Target, a BTB domain-containing protein from Eutheria: MMSLVSAPGSRPLGRAAPPAGPRRESPVVELNVGGEFYTTTLGTLRKIPGSKLAEMFSSSAKACTDAEGRFFIDHPGTYFGPILEYLRSGQLPRQHIPEVYREAQYYEIEPLVKLLEDMPQIFGEQVARKQFLLRVPGYSENLQLMVRLARAEAVAARYSEVLVCVVHNEKDDANCVDTLRLLEADKRSVVKFGPWKAAPTIDHLLDCVKMDIKAQGYQVQCSKHLGLPANYFYTFCFTWW

Starting minibinder: MSLFEEFAEAYLIFRDEFRKKGLPLTAEEAKINYRPFMYFLDAYTGKDYRKKLPTKEERLEAYDAVVDALAGR

In silico complex, binder last:
Amino acid sequence: MMSLVSAPGSRPLGRAAPPAGPRRESPVVELNVGGEFYTTTLGTLRKIPGSKLAEMFSSSAKACTDAEGRFFIDHPGTYFGPILEYLRSGQLPRQHIPEVYREAQYYEIEPLVKLLEDMPQIFGEQVARKQFLLRVPGYSENLQLMVRLARAEAVAARYSEVLVCVVHNEKDDANCVDTLRLLEADKRSVVKFGPWKAAPTIDHLLDCVKMDIKAQGYQVQCSKHLGLPANYFYTFCFTWW
Amino acid sequence: MSLFEEFAEAYLIFRDEFRKKGLPLTAEEAKINYRPFMYFLDAYTGKDYRKKLPTKEERLEAYDAVVDALAGR
Repeated sequence: MMSLVSAPGSRPLGRAAPPAGPRRESPVVELNVGGEFYTTTLGTLRKIPGSKLAEMFSSSAKACTDAEGRFFIDHPGTYFGPILEYLRSGQLPRQHIPEVYREAQYYEIEPLVKLLEDMPQIFGEQVARKQFLLRVPGYSENLQLMVRLARAEAVAARYSEVLVCVVHNEKDDANCVDTLRLLEADKRSVVKFGPWKAAPTIDHLLDCVKMDIKAQGYQVQCSKHLGLPANYFYTFCFTWW
Repeated sequence: MSLFEEFAEAYLIFRDEFRKKGLPLTAEEAKINYRPFMYFLDAYTGKDYRKKLPTKEERLEAYDAVVDALAGR
């Protein structure tokens, strides 16, 4: 039998019929986001494929739950509500826009990130970001070098790792000299940022580097590098396929 | 260059970026952009204005003077 409403996938009306579409059957999920509780659906959480949020709730992901059985996200939840409203209906925030922007970045909700970047509050942050990156010696050259090093390994490997040294001031720069000499003697390539004055912070710089590499179309993650004597080293891991 | 002139020069460049994007930088929008402007100013000049103007009130007063003089022009 053909469904008389069939083509429904869509639903008008009068409400009559909010015929039960398959989408209304998406499982209800109780969330605990850093102690803030939310109720939504699995379909909402998975709405943007490739987002960090969708990956947390993918069918292959291991569930993490709190003591009451809620799915748990170990991240502050104060501004998670606006993320859910966007995923549900496309609603943009009217308040706390900078905070929601950071959450959208954390959960990698790229369509929302792009929309928020055109808001005056966020655009001013982008203007400032552009200006302070000019104060970091060799920033663009270093990005190009990182990509070039990572691509040199890509033919035979799913992953490439690029070692990065970041020092903000002259004291930290001096603290890295011996480690950099050891790496040079071992012929290990290192991309170095700094020193520079004033803004950005190191964390802000690392986020900018990651974002600029992703904007070129690469899949990349940044983590602190362990096992070197100085604390100024980070690994950027490129994923190719 | 006076403090006002340093802030004003930076403000005009900051505002020009908004104008290139087609976005307004009204007095209200300038007020919500105080923090991004201060980061822009430090980066543009290479100076640390927290040392020159140690309190937030002093920095905001300097910024507000520029906004009052230049917003809407």

Every structure and every judgment of binding here came from computation rather than measurement.

Round 1 changed the binder's D to E at position 16, F to A at position 40 and Y to F at position 63. The predicted effect was strongly negative, and the starting design remained the reference. F40, on helix 2, had rested against target V127, A128 and Q131, whereas D16 and Y63 had no lasting contact. The variant could not be placed reliably. Losing the large nonpolar ring was the likeliest cause, though that swap was not isolated.

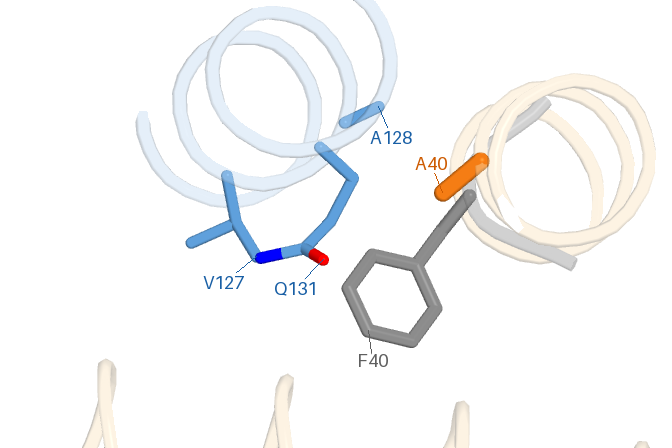
F to A at position 40, with the old side chain gray, the new one orange, and target V127, A128 and Q131 blue. Each close-up shows one of several predicted models, with close polar atoms joined by dashes; some don't hold up in repeat predictions, and the text doesn't count them.

Round 2 swapped F to Y at position 14, L to M at position 23 and G to W at position 46, and greatly underperformed in silico. In the reference, F14 on helix 1 met target G124 and V127, while loop residues L23 and G46 respectively touched target F123 and grazed R135. No dependable complex emerged. The added hydroxyl or the bulky tryptophan may have fitted poorly.

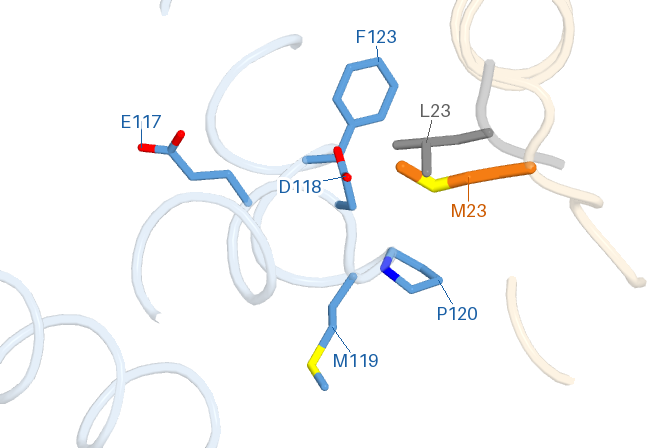
L to M at position 23, beside target D118, M119, P120 and F123.

Round 3 combined E to N at position 29, F to R at position 40 and Y to F at position 44. The calculation strongly disfavored it, leaving its placement uncertain. Binder E29 had touched target P120, and Y44 had leaned on target Q131 while its backbone hydrogen-bonded to R135. Arginine at 40 plausibly suited the nonpolar target pair V127 and A128 less well than phenylalanine.

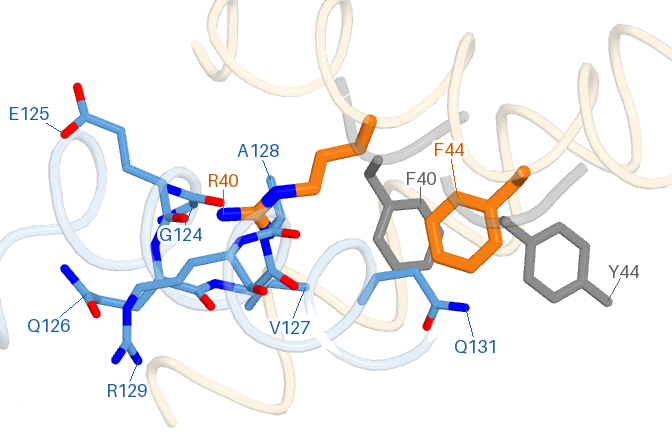
F to R at position 40 and Y to F at position 44, overlaid on the reference pose near target V127, A128 and Q131.

Round 4, with E to N at position 17, I to E at position 32 and N to E at position 33, gave a much poorer predicted binder. Binder E17 had contacted target V127, I32 had met target Q121, and N33 had hydrogen-bonded to the target backbone at P120. The new contacts were unresolved, but adjacent acids could be costly to shield from water.

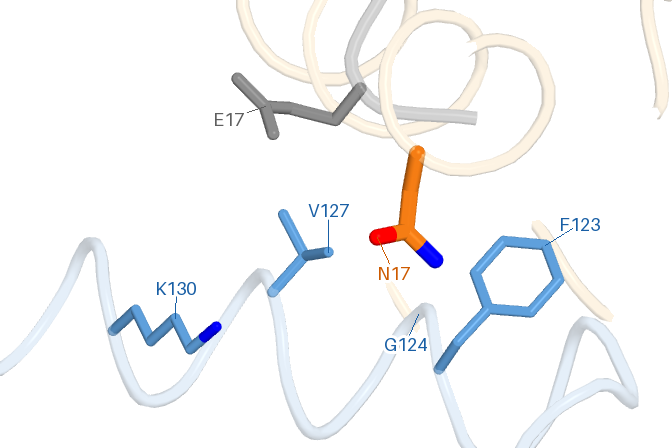
E to N at position 17, near target F123, V127 and K130.

Round 5 paired L to F at position 23 with N to S at position 33, and was predicted to be highly deleterious. With no trustworthy arrangement to inspect, the cause stayed open. Serine may have been too short to reach target P120, or phenylalanine may have sat awkwardly against target F123.

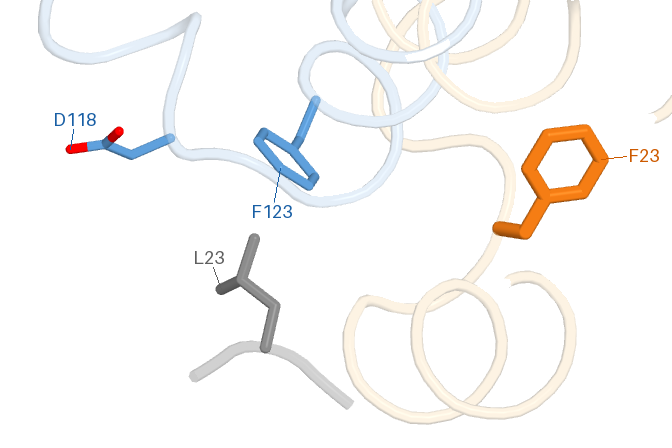
L to F at position 23, overlaid on the reference pose beside target D118 and F123.

Round 6 paired L to W at position 23 with I to H at position 32. It was predicted to be highly beneficial and became the reference, carrying both swaps forward. Where leucine had met only target F123, the broad tryptophan ring spread across D118, M119, P120 and F123. Binder H32 kept the contact with target Q121 and added P98, and binder N33 gained a hydrogen bond to the Q121 backbone. Fuller coverage of this patch probably helped, although neither swap could be credited alone.

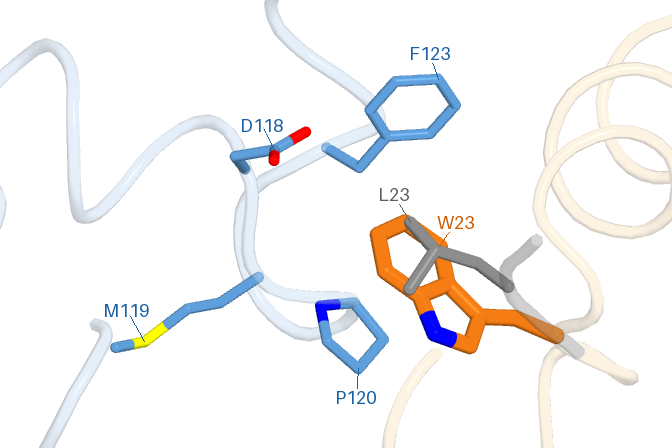
L to W at position 23, beside target D118, M119, P120 and F123.

Round 7 swapped H to E at position 32 and N to L at position 33, and underperformed the new reference by a wide margin in silico. E32 lost target P98 and only brushed Q121. L33 lay against target P120 and Q121 without asparagine's hydrogen bonds. Contacts from binder E29 to target P120 and from binder Y39 to target H204 also vanished. The acid at 32 may have unsettled the fit, but the two effects were not separated.

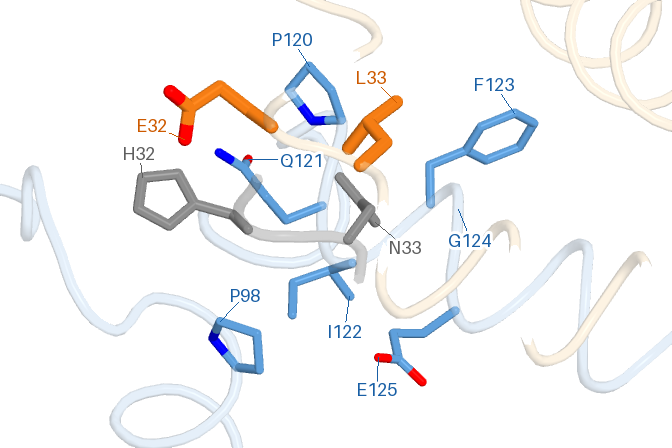
N to L at position 33 and H to E at position 32, near target P98, P120 and Q121.

Round 8 brought F to R at position 18, H to E at position 32 and F to G at position 40, with a strongly negative predicted effect. Binder F18, on helix 1, had covered target P120, F123 and G124. No convincing complex formed in the model, plausibly because both helices lost an aromatic contact. Glycine also tends to destabilize helices.

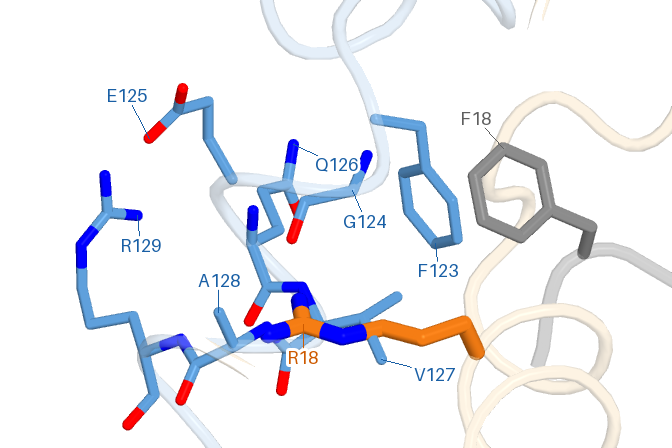
F to R at position 18, overlaid on the reference pose near target F123, G124 and V127.

Round 9 joined H to E at position 32 with F to S at position 40. The calculation heavily disfavored the pair and found no reliable binding geometry. Small, polar serine probably could not replace the ring against target V127 and A128, though the accompanying acid could also have been responsible.

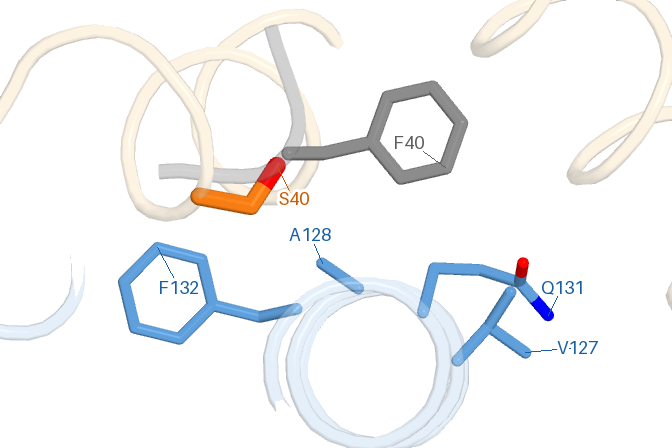
F to S at position 40, beside target V127, A128, Q131 and F132.

Round 10 changed K to Y at position 21, E to W at position 29 and R to H at position 35, yielding a far poorer predicted binder. K21, on helix 1, had formed a salt bridge with target D118 and touched F123, while binder R35 had no consistent partner. The variant's placement was uncertain. Lost positive charges or crowding near target P120 might have contributed.

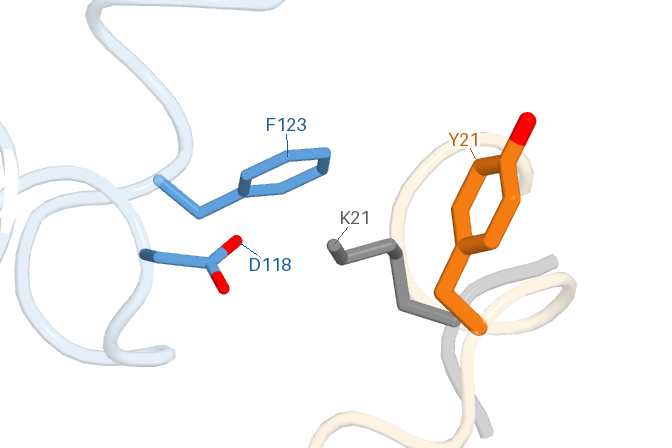
K to Y at position 21, overlaid on the reference pose beside target D118 and F123.

In round 11, K to I at position 21, N to K at position 33 and K to Y at position 47 were together predicted to be very deleterious. Binder K47, in a loop, had only skimmed target A198, making the other swaps likelier causes, though the new contacts could not be assigned. Isoleucine could not pair with the charge of target D118, and lysine may have been too long and charged beside target P120.

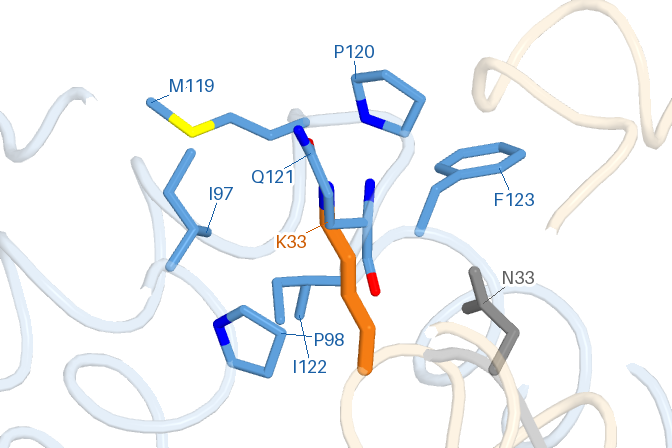
N to K at position 33, overlaid on the reference pose near target P98, P120 and Q121.

Round 12 swapped W to Y at position 23, E to H at position 29 and N to H at position 33. It underperformed badly in silico, with no well-defined complex. All three original residues had contacted target P120, so the smaller ring at 23 and the two histidines may have disturbed the fit around that proline.

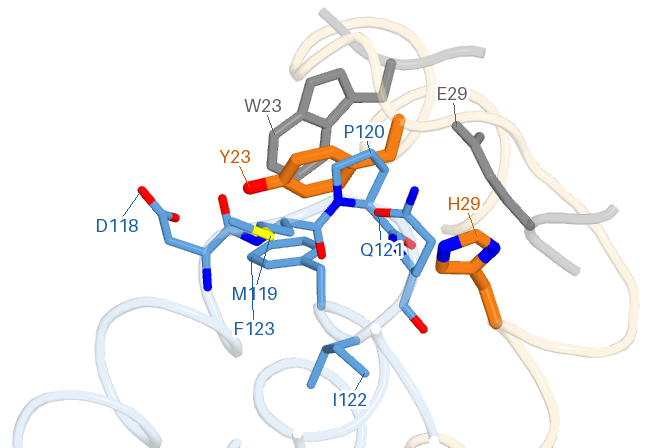
W to Y at position 23 and E to H at position 29, overlaid on the reference pose near target D118, P120 and F123.

Round 13 made two swaps, F to I at position 18 and A to G at position 43, and the predicted effect was sharply negative. The binder sat differently on the target. I18 retained target F123 but lost P120 and G124. Binder A43 had nestled against target Q131 and F132, its backbone hydrogen-bonded to R135, whereas the G43 backbone bonded to target H204. Trimming nonpolar surface from both helices may have allowed the shift.

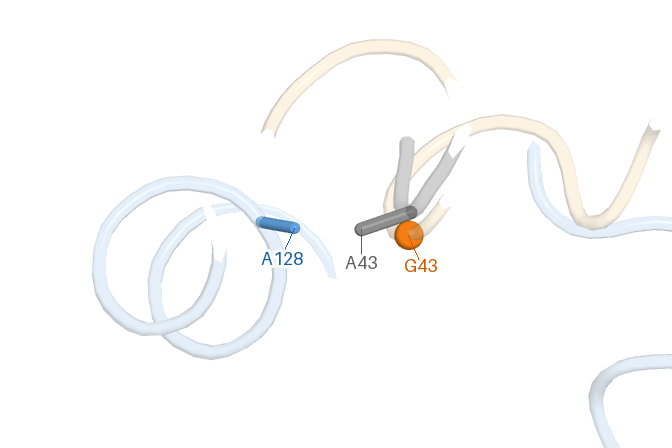
A to G at position 43 near target A128, with the old binder overlaid on the new pose.

Round 14, with K to G at position 21 and Y to I at position 44, was strongly disfavored by the calculation. Glycine removed the side chain that had reached target D118 and F123, while binder Y44 had only lightly touched target Q131 and R135 in this reference. No credible pose was available to explain the result, though weakened helices were one possibility.

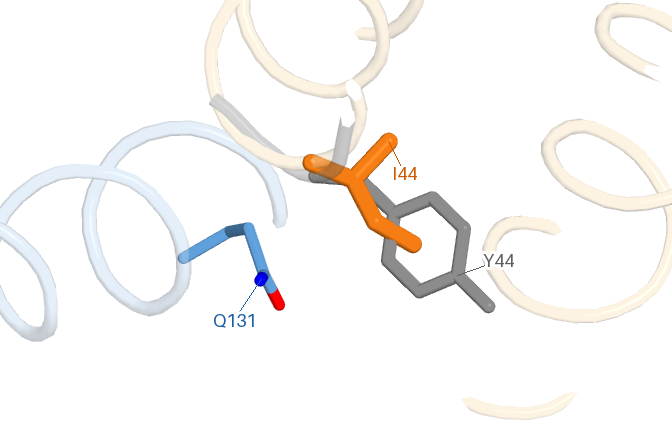
Y to I at position 44, overlaid on the reference pose beside target Q131.

Round 15 combined E to D at position 29, N to L at position 33 and D to E at position 42. It was a better predicted binder, and all three swaps entered the reference. D29 let go of target P120, while L33 traded hydrogen bonds for packing against P120 and Q121. Binder D42 had grazed target A198 and A199; the longer E42 settled against A199 and P200 in that loop.

Elsewhere, binder R35 gained a salt bridge with target E99, binder Y39 gained target A128 and R129, and binder H32 drew away from target P98 and Q121. New contacts along helix 2 may have outweighed the losses. Leucine at 33 had also appeared in round 7, so its accompanying swaps mattered, and asparagine's hydrogen bonds were evidently not essential.

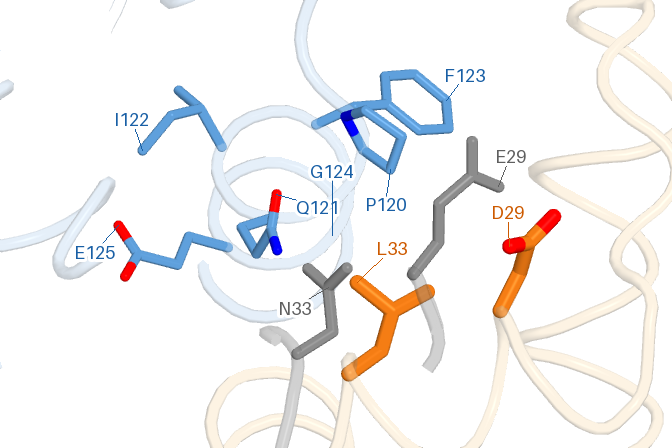
N to L at position 33 and E to D at position 29, near target P120, Q121 and G124.

Round 16 combined F to S at position 14, H to S at position 32 and L to V at position 33. It was a much poorer predicted binder and could not be positioned with confidence. Since binder H32 had scarcely reached target Q121, the likelier costs were removing the ring over target G124 and V127 and shortening the side chain against P120 and Q121.

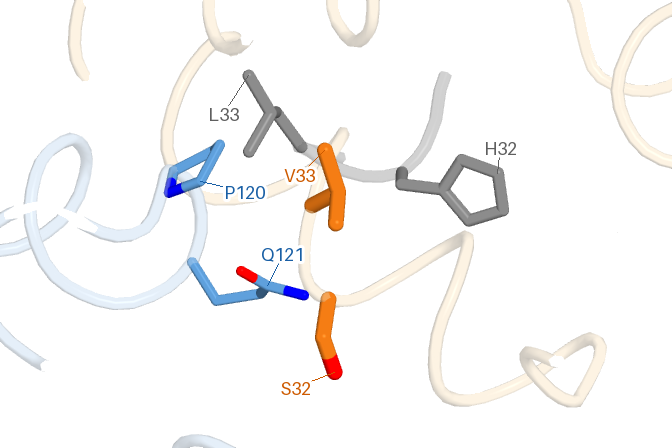
L to V at position 33 and H to S at position 32, beside target P120 and Q121.

The best design came from round 15 and far outperformed the start in silico, carrying W23, D29, H32, L33 and E42: MSLFEEFAEAYLIFRDEFRKKGWPLTAEDAKHLYRPFMYFLEAYTGKDYRKKLPTKEERLEAYDAVVDALAGR

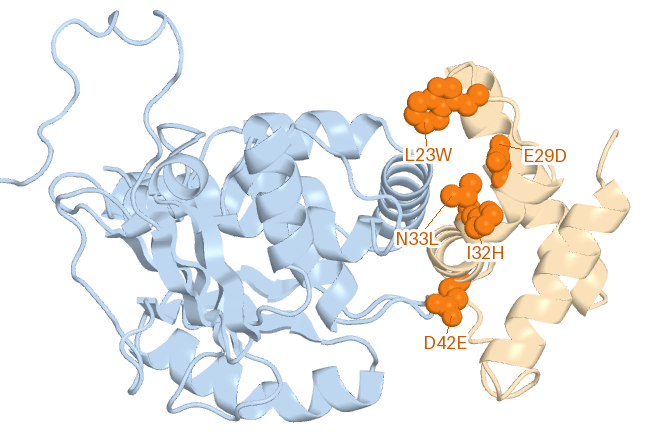
The final complex, with the target pale blue, the binder pale orange and side chains that differ from the start as orange spheres.

Against this target, the predictions favored broad nonpolar coverage of the helical stretch from D118 to R135. Binder F14, F18 and F40 supplied aromatic rings, W23 spread over target D118, M119, P120 and F123, and compact P36 and A43 sat close to the surface. Position 33 accepted asparagine or, with suitable accompanying swaps, leucine. Around this core, the favored design had aromatic Y39 and Y44, positive R35 facing target E99, and E42 reaching the target loop at A199 and P200. The calculations argued against shrinking the core rings, placing charges at 18, 33 or 40, putting glutamate at 32, replacing K21, and adding glycine to the helices, although each warning rested on swaps made in combination.